# Mutating a helical minibinder against a Bacillota iron chaperone

The target is an iron chaperone from Bacillota, or possibly one domain of it. The site is a mostly helical surface that extends into a loop and a strand, with hydrophobic side chains flanked by charged and polar ones.

Target sequence: MMETLEEYVAIIPDAQQRTKFLMLCQWVSETFPELQLRFGWRQPMFTHHGTFILGLKQTKKYITVSPEVAAMKQFTARLDAIGYAHTDNTFRIGWQEIVDYELLQAIIQFNMEDKANCTTFWRAKPSKT

Starting binder, 74 residues: QSLAQILSRLYQRLEILILKLFKVRNKIRSPNISPEERRRLIRAYRSIRRRIARVIIFIEIFRKEYREAQKEQQ

This is the structural model for those sequences.
């Protein structure tokens, strides 16, 4: 159903929120032209040669940013410093909160570099054996 | 027209322009377009980017005016 950016943002009822979400997607595309925007499981995802780099998801209260656990661990201190609420695997930018583009750029760069030789969509789990 | 109505139209315009920019970007990346069509699409992309920048400036101007008008009503 939601296979285009237009279809996705249509579910956001507030025009300012739709525009904020679209401006964020546009910023990622302009700053990282090598990323491809794809749609999986009802959300936009930015990929690099078939591997996941960054997911964005709208909610009523915030934008959820999904950069994988490895990036979350790397950037926890900076997430705390800006005051973005976060879990082990996502952080949230409230609709009224300022977007920290320097932090987003660092996160995306980290993932692109860390996953440069990744051949799967997600990072492989560490071997226990 | 009210400041709120002006802002609403500007946000709507910005949404249309950004969505158009993504459509043009996808066409530029198509493997089967001619060099002439690619050049035309790149010019369109640049034109849309300029329009987006102008709309953002107007949004910021009218948001400032809107906040100032709200302060006078308090």
């Amino acid at each position: 159903m939601m296979e285009t950016l237009e279809e996705y943002v249509a579910i956001i009822p507030d025009a300012q929120q739709r525009t904020k979400f679209l401006m964020l997607c546009q910023w990622v595309s302009e700053t990282f032209p090598e990323l491809q925007l794809r749609f999986g499981w009802r959300q936009p995802m930015f990929t690099h040669h078939g591997t996941f780099i960054l997911g964005l998801k709208q909610t009523k209260k915030y934008i959820t940013v999904s950069p994988e656990v490895a990036a979350m661990k790397q950037f926890t201190a900076r997430l705390d410093a800006i005051g973005y609420a976060h879990t082990d695997n996502t952080f949230r930018i409230g609709w009224q909160e300022i977007v920290d583009y320097e932090l987003l750029q660092a996160i995306i760069q980290f993932n692109m570099e860390d996953k440069a030789n990744c051949t799967t969509f997600w990072r492989a789990k560490p071997s226990k054996t | 027209q009210s400041l709120a109505q002006i802002l609403s139209r500007l946000y709507q315009r910005l949404e249309i322009l950004i969505l158009k920019l993504f459509k043009v970007r996808n066409k530029i990346r198509s493997p089967n377009i001619s060099p002439e069509e690619r050049r035309r699409l790149i010019r369109a992309y640049r034109s849309i980017r300029r329009r987006i920048a102008r709309v953002i400036i107007f949004i910021e101007i009218f948001r400032k005016e809107y906040r100032e008008a709200q302060k006078e009503q308090q």

Helix 1 of the binder supplies most of the starting interface. Its Leu14, Ile18, Leu19 and Phe22 cover a patch that includes target Leu5, Leu22, Met23 and Leu37, while its Glu15, Lys23 and Arg25 pair with target Arg18, Glu6 and Glu30, respectively. From binder helix 2, Tyr45 and Arg49 reach target Glu30, and Ile56 rests on target Met23.

All structures and effects on binding described here come from computation, with no experiment behind them. Each mutant is made from and compared with the parent, the best design up to that point. Mutations are always in the binder.

## Lys23 to Arg, Ile56 to Val, Ile57 to Val

Predicted affinity increases, and this mutant becomes the parent. Arg23 keeps the salt bridge to target Glu6, the smaller Val56 still rests on target Met23, and position 57 has no lasting contact before or after. A hydrogen bond to the backbone of target Leu35 passes from binder Arg29 to Arg25. Such similar contacts do not explain the gain.

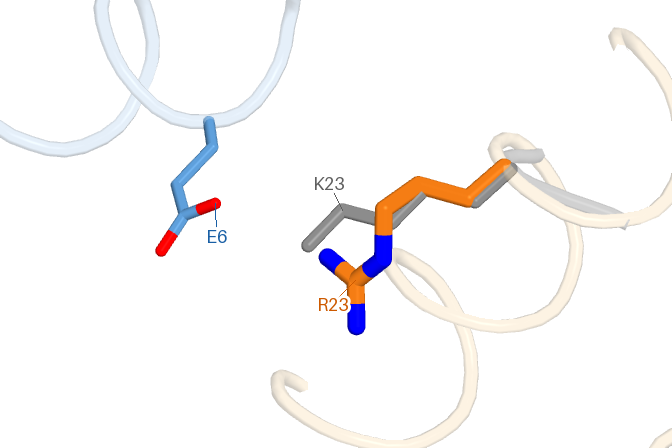
Lys23 to Arg with target Glu6, showing the old side chain in gray, the new one in orange and the target in blue. Dashes in these pictures mark polar contacts in a single prediction; some don't hold up in repeat predictions, and the text doesn't count them.

## Leu21 to Tyr, Arg25 to Glu, Arg49 to Asn, Val56 to Ile

The modelled interface deteriorates sharply, and the binder cannot be placed reliably. In the parent, Leu21 lies against target Gln26, Arg25 bonds to the backbone of target Leu35, and Arg49 pairs with target Glu30. Removing both arginines and adding an acid near that glutamate plausibly turns attraction into repulsion, though the bulky tyrosine could also interfere.

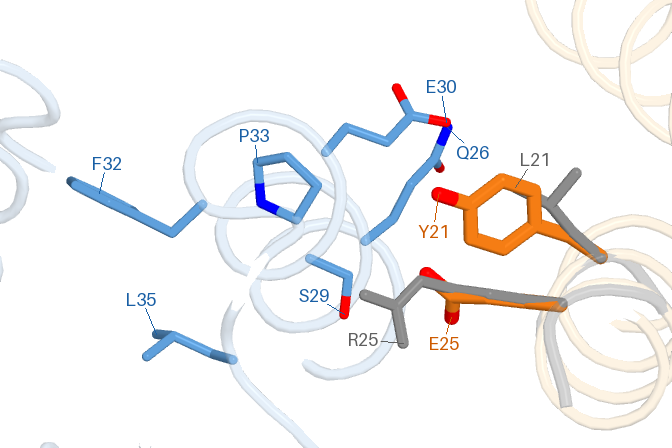
Arg25 to Glu and Leu21 to Tyr, with target Gln26, Ser29, Glu30 and Leu35.

## Arg40 to Ala, Arg49 to Lys, Ile52 to Leu

These helix 2 mutations are predicted to be tolerated, with no clear gain, so the parent stays. Lys49 preserves the positive charge and the salt bridge to target Glu30. Leu52 only grazes target Gln26, as isoleucine does, and neither residue at position 40 holds a contact.

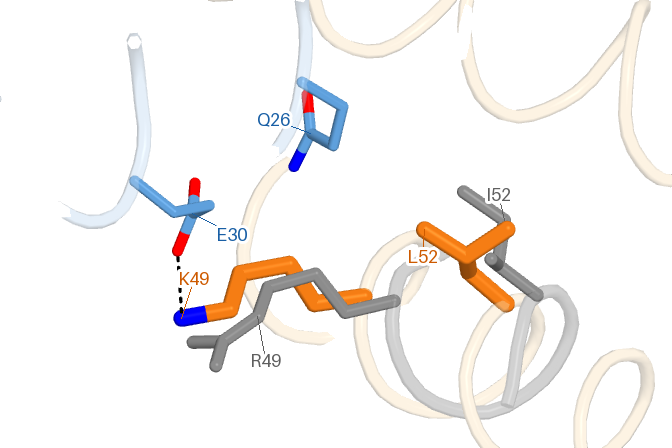
Arg49 to Lys and Ile52 to Leu, with target Gln26 and Glu30.

## Glu15 to Tyr, Phe22 to Thr, Arg23 to Asn

Predicted affinity decreases steeply, and no dependable binding geometry emerges. The parent's Phe22 nestles among target Leu5, Cys25, Gln26, Ser29 and Leu37, a space threonine is probably too small to fill. The charges that pair with target Arg18 and Glu6 disappear too, so the cause may be shared.

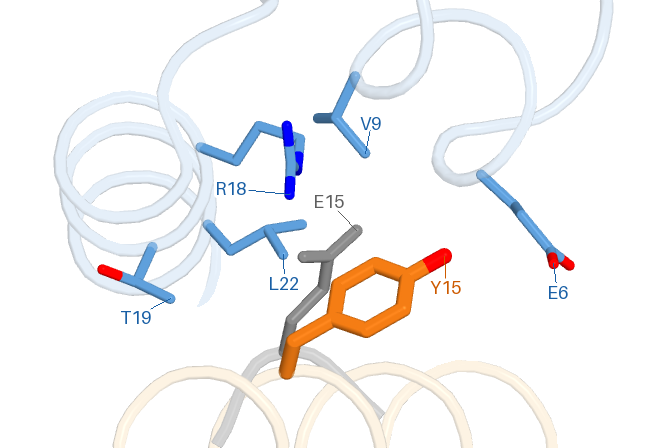
Glu15 to Tyr, with target Arg18, Thr19 and Leu22.

## Leu19 to Phe, Leu21 to Val, Arg49 to Leu

This combination is computed to be unfavorable. Phe19 keeps target Glu6 and Leu22 as neighbors but exchanges target Leu5 for Val9. The shorter Val21 scarcely reaches target Gln26, and Leu49 cannot form a salt bridge with target Glu30. Binder Arg25 picks up polar bonds to both of those residues, apparently without making up the loss.

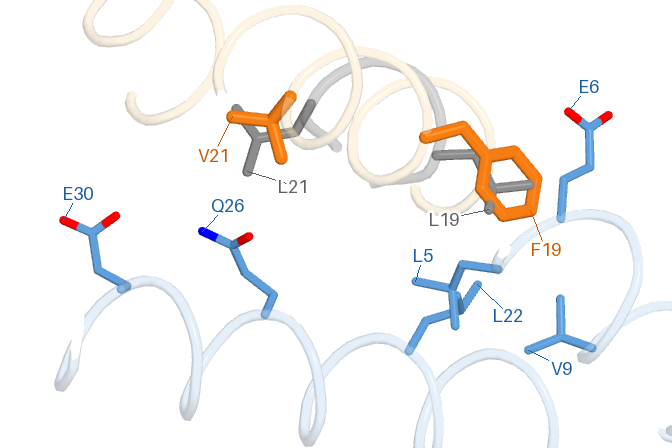
Leu19 to Phe and Leu21 to Val, with target Leu5, Val9, Leu22 and Gln26.

## Glu15 to Ser, Arg29 to Lys, Ser47 to Arg, Arg49 to Lys

Predicted affinity is essentially unchanged, and the parent is kept. Ser15 gives up the salt bridge to target Arg18 but hydrogen-bonds to target Thr19, while binder Tyr11 adds contacts with target Ala15, Gln16 and Thr19. These gains may offset the lost charge pair. Lys29 and Lys49 keep the arginines' partners, and Arg47 finds no steady partner.

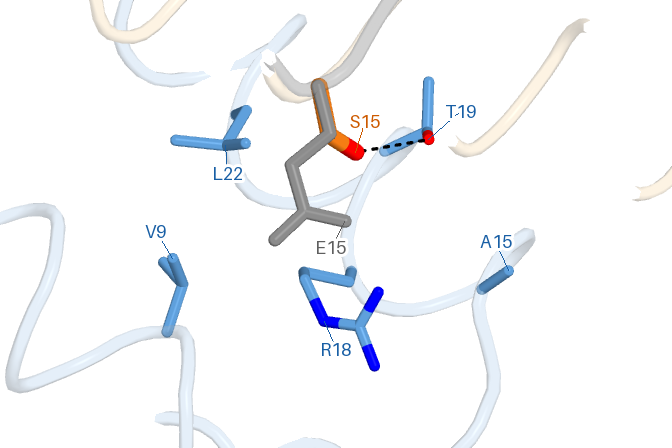
Glu15 to Ser, with target Ala15, Arg18, Thr19 and Leu22.

## Tyr11 to Lys, Arg29 to Leu, Tyr45 to Met

Together these mutations are predicted to be severely damaging. Lys11 only brushes target Gln16 and Thr19, where the tyrosine ring sits closely in the parent. Leu29 and Met45 lack side-chain donors, so the hydrogen bonds to the target's Pro33 backbone and Glu30 vanish. Loosening both ends of the interface at once may account for the size of the drop.

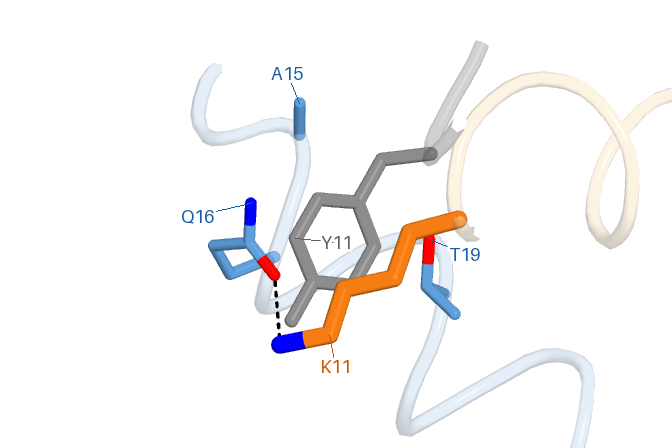
Tyr11 to Lys, with target Ala15, Gln16 and Thr19.

## Glu15 to Met, Phe22 to Thr, Arg23 to Met

A large decrease in predicted affinity follows, leaving the binder's placement uncertain. Methionine offers a long, flexible chain but no charge for target Arg18 or Glu6, and Thr22 again removes the central ring. Both Thr22 mutants fare badly, which suggests that the ring matters, although both also sacrifice the same salt bridges.

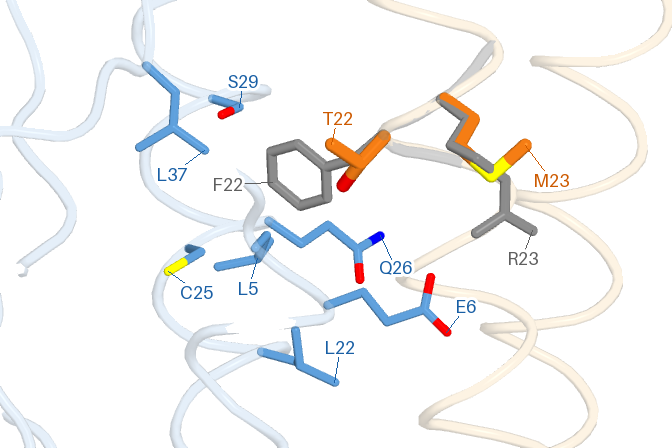
Phe22 to Thr and Arg23 to Met, with target Leu5, Glu6, Cys25 and Leu37.

## Gln12 to Asn, Glu15 to Asp, Glu37 to Asp, Arg63 to Gln

The modelled interface improves, and all four mutations pass into the new parent. Asp15 retains the salt bridge to target Arg18 and adds a hydrogen bond to target Thr19. Asn12 bonds to target Arg18, which the longer glutamine does not, and the backbone of binder Tyr11 now bonds to target Thr19.

Shorter side chains may let this end of helix 1 settle into a closer polar network. Asp37 has no stable contact and Gln63 only skims target Gln16, but binder Arg25 also regains its salt bridge to target Glu30, so the source of the gain is not isolated.

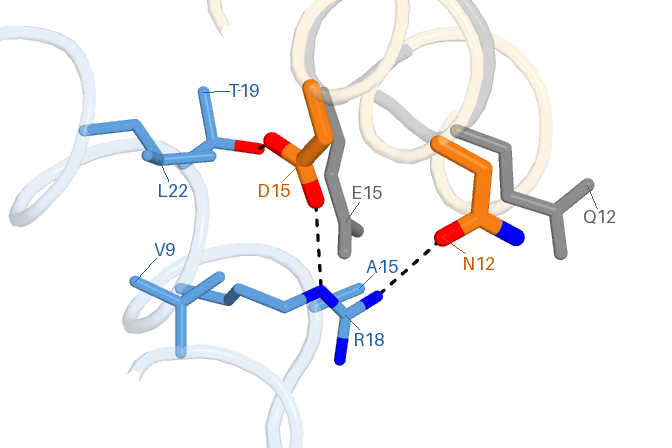
Glu15 to Asp and Gln12 to Asn, with target Arg18, Thr19 and Leu22.

## Asn12 to Gln, Asp15 to Asn, Arg49 to Thr

This mutant is computed to be highly unfavorable and yields no trustworthy complex. Asn15 has the shape of aspartate without the charge that attracts target Arg18, and Gln12 restores a residue that made no steady contact earlier. Thr49 also removes a positive partner of target Glu30. Electrostatic pairing probably suffers in both regions.

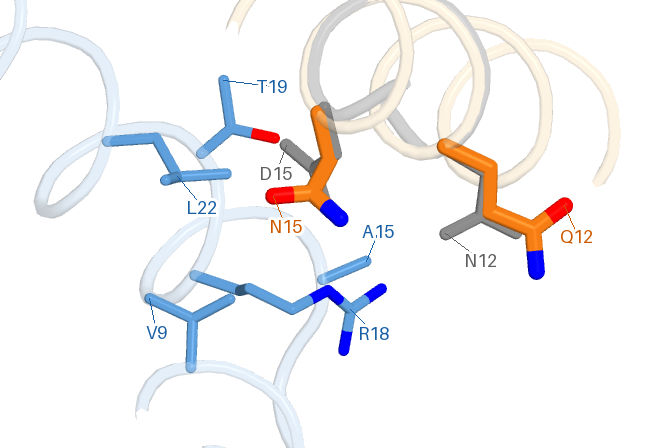
Asp15 to Asn and Asn12 to Gln, with target Ala15, Arg18 and Thr19.

## Asp15 to Asn, Ile18 to Val, Leu19 to Phe, Arg25 to Val

Predicted affinity falls far below the parent's, with no reliable structure to inspect. The mutations strip charges that pair with target Arg18 and Glu30. They also reshape the hydrophobic center, shortening the side chain over target Leu22 and Met23 and enlarging the one beside target Leu5. Any of these could contribute.

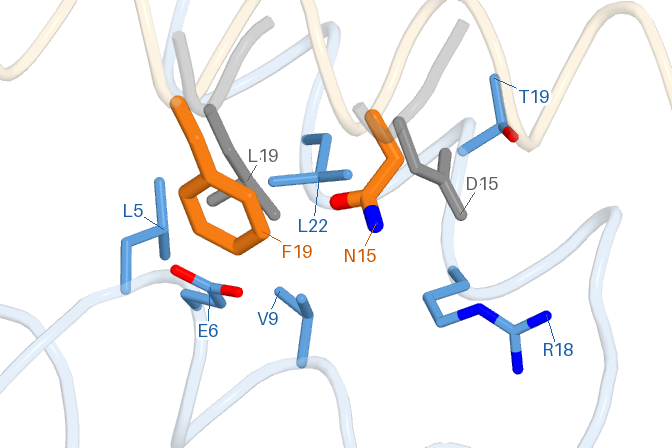
Leu19 to Phe and Asp15 to Asn, with target Leu5, Glu6, Arg18 and Leu22.

## Ile18 to Ser, Leu19 to Ala, Arg29 to Asn

Here the modelled interface deteriorates badly, and the binder has no well-defined position. In the parent, Ile18 and Leu19 together cover target Leu5, Leu22 and Met23, and serine and alanine would bury much less of this nonpolar surface. Asn29 may also be too short to reach the backbone of target Pro33 and Leu35.

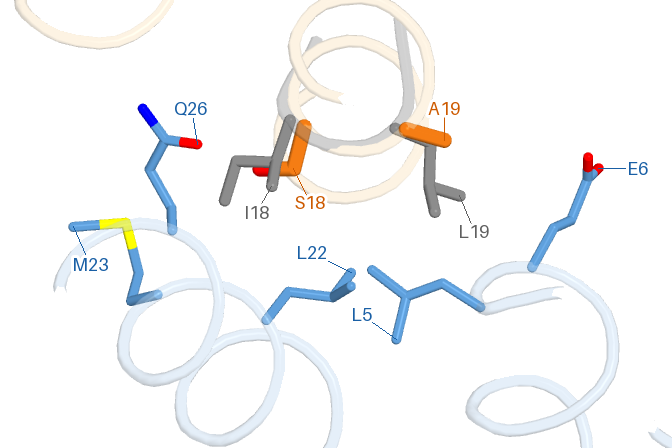
Ile18 to Ser and Leu19 to Ala, with target Leu5, Leu22 and Met23.

## Asp15 to Phe, Leu19 to Lys, Arg29 to Gln, Tyr45 to Trp

The set is predicted to be very damaging, and the bound arrangement is unresolved. Phe15 cannot reproduce aspartate's polar bonds to target Arg18 and Thr19, while Lys19 brings a charge to the hydrophobic spot beside target Leu5 and Leu22. Gln29 and Trp45 may additionally disturb hydrogen bonds to the target's loop and Glu30.

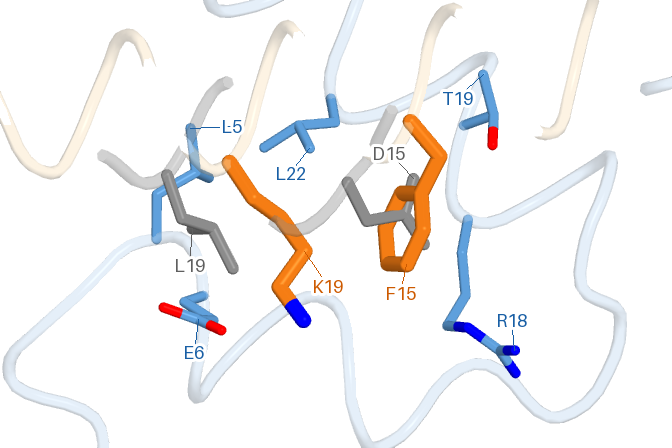
Asp15 to Phe and Leu19 to Lys, with target Leu5, Arg18, Thr19 and Leu22.

## Ser8 to Thr, Leu14 to Ala, Arg29 to Lys

Predicted affinity increases, making this mutant the parent. Thr8 lightly touches target Ala15, and Ala14 gives up most of leucine's contact with target Thr19 and Met23. Lys29 keeps the hydrogen bond to the backbone of target Pro33 but not Leu35.

Binder Arg25 now bonds to the backbone of both loop residues, and binder Leu21 returns to target Gln26, while the salt bridges from binder Arg25 and Arg49 to target Glu30 are lost. A smaller residue at position 14 might let the helix reseat, but these mixed changes give no clear explanation.

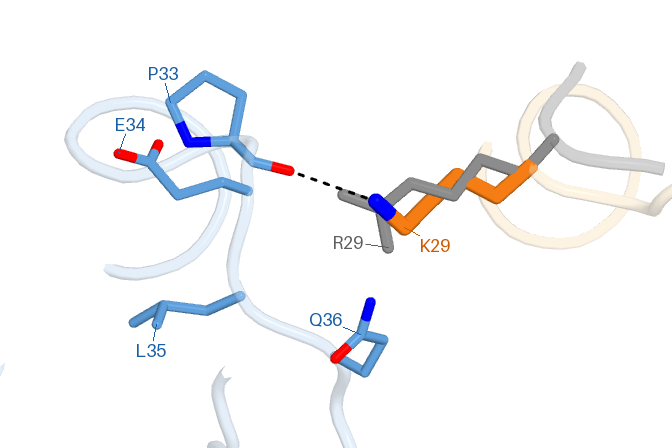
Arg29 to Lys, with target Pro33, Glu34, Leu35 and Gln36.

## Tyr11 to Glu, Asp15 to Pro, Leu19 to Phe

The computed effect is strongly unfavorable. Pro15 touches only target Leu22, losing the bonds to target Arg18 and Thr19, and may distort the helix because proline lacks a backbone amide hydrogen. Binder Asn12 also lets go of target Arg18. Glu11 no longer packs against target Ala15 or Thr19, and Phe19 again shifts from target Leu5 to Val9.

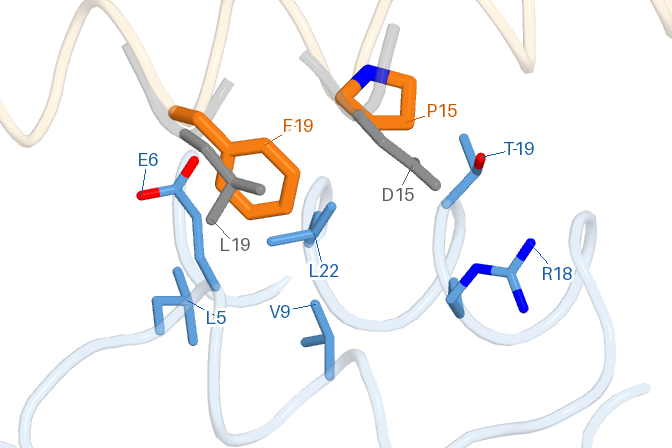
Leu19 to Phe and Asp15 to Pro, with target Leu5, Val9, Arg18 and Leu22.

## Tyr11 to Ile, Asn12 to Thr, Asp15 to Asn

Predicted affinity decreases greatly. Asn15 still contacts target Thr19 and Leu22, but neither it nor Thr12 holds target Arg18, and Ile11 reaches only target Ala15. The earlier Ser15 mutant tolerates losing the same salt bridge while its Tyr11 gains contacts, so the problem here may be losing the ring and the polar network together.

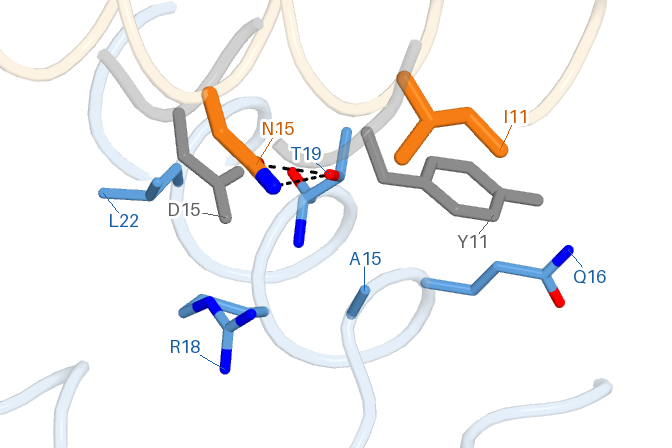
Asp15 to Asn and Tyr11 to Ile, with target Ala15, Gln16, Arg18 and Thr19.

## Arg23 to Lys, Tyr45 to Phe, Arg49 to His

The modelled interface deteriorates severely, and the binder docks differently. Phe45 lacks the hydroxyl that bonds to target Glu30 and lies against target Gln16 instead. Lys23 loses target Glu6, and His49 has no stable partner. Since lysine makes that salt bridge in the starting design, the helix 2 mutations are the likelier cause.

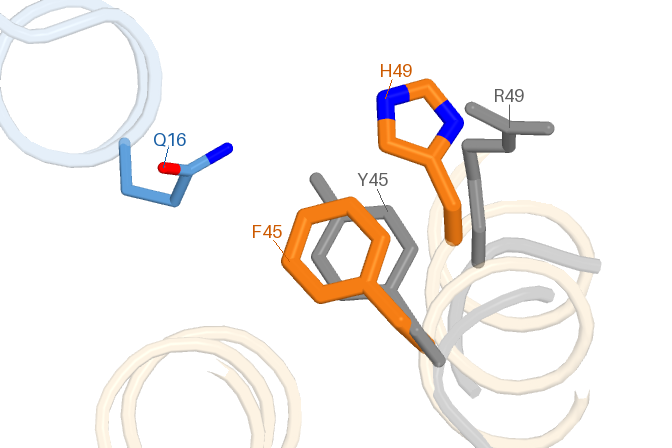
Tyr45 to Phe and Arg49 to His, with target Gln16.

## Ala14 to Ser, Phe22 to Tyr, Ile52 to Glu

These mutations are predicted to be highly damaging, with no convincing placement of the binder. Tyr22 adds a hydroxyl that may crowd the pocket by target Leu5, Cys25 and Leu37. Glu52 replaces a nonpolar contact on target Gln26 with an acid that target Glu30 could repel. Position 14 has little contact to lose.

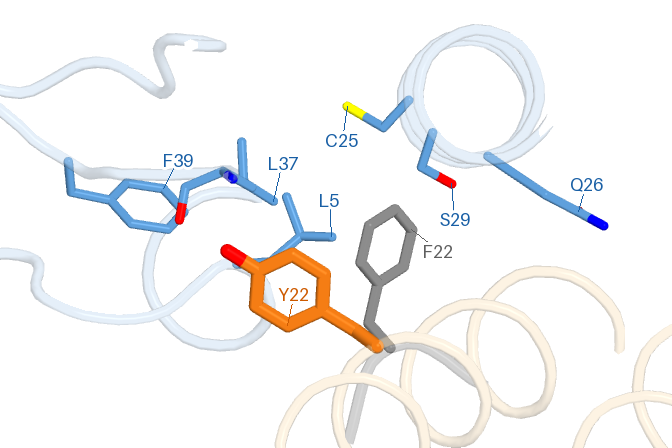
Phe22 to Tyr, with target Leu5, Cys25, Leu37 and Phe39.

## The resulting design

The best design is the mutant that introduces Thr8, Ala14 and Lys29. It inherits Arg23, Val56 and Val57 from one earlier step and Asn12, Asp15, Asp37 and Gln63 from another. Its predicted affinity is far above that of the starting binder, and its interface is modelled with confidence.

Final sequence: QSLAQILTRLYNRADILILKLFRVRNKIKSPNISPEDRRRLIRAYRSIRRRIARVVVFIEIFQKEYREAQKEQQ

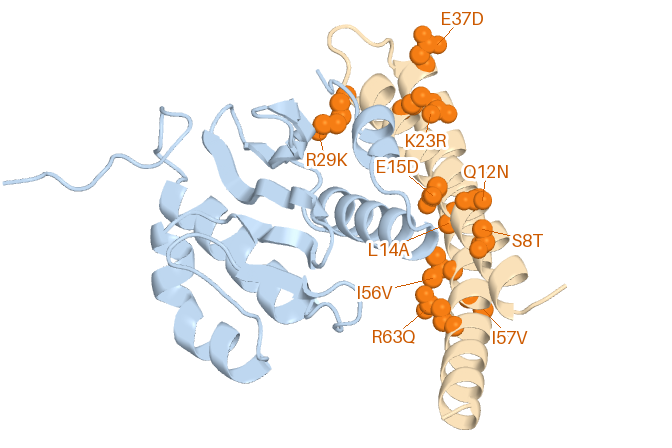
The whole final complex, with the target in pale blue, the binder in pale orange and side chains that differ from the start as orange spheres.

## What this target wants from a binder

The predictions favor a hydrophobic center on helix 1: binder Ile18 and Leu19 over target Leu5, Leu22 and Met23, and binder Phe22 in the pocket by target Cys25 and Leu37. Binder Leu21 and Ile52 support it at target Gln26, and binder Val56 at target Met23. Position 14 can be as small as alanine.

Around that center, they favor matched polar groups. At one end, binder Tyr11 lays its ring along the target helix, and the short Asn12 and Asp15 engage target Arg18, with the aspartate also bonding to target Thr19. A positive residue at binder position 23 meets target Glu6. At the other end, long basic side chains at binder positions 25 and 29 donate hydrogen bonds to the target's loop backbone, and binder Tyr45 bonds to target Glu30. Arginine or lysine suits binder position 49, although its salt bridge appears dispensable.

Every mutant combines several mutations, so single-position preferences remain inferences. With that limit, the predictions argue against replacing binder Phe22 or either interface tyrosine, shrinking Ile18, resizing or charging Leu19, placing asparagine, proline or a bulky uncharged residue at position 15, and removing the basic side chains around target Glu30 and the adjoining loop.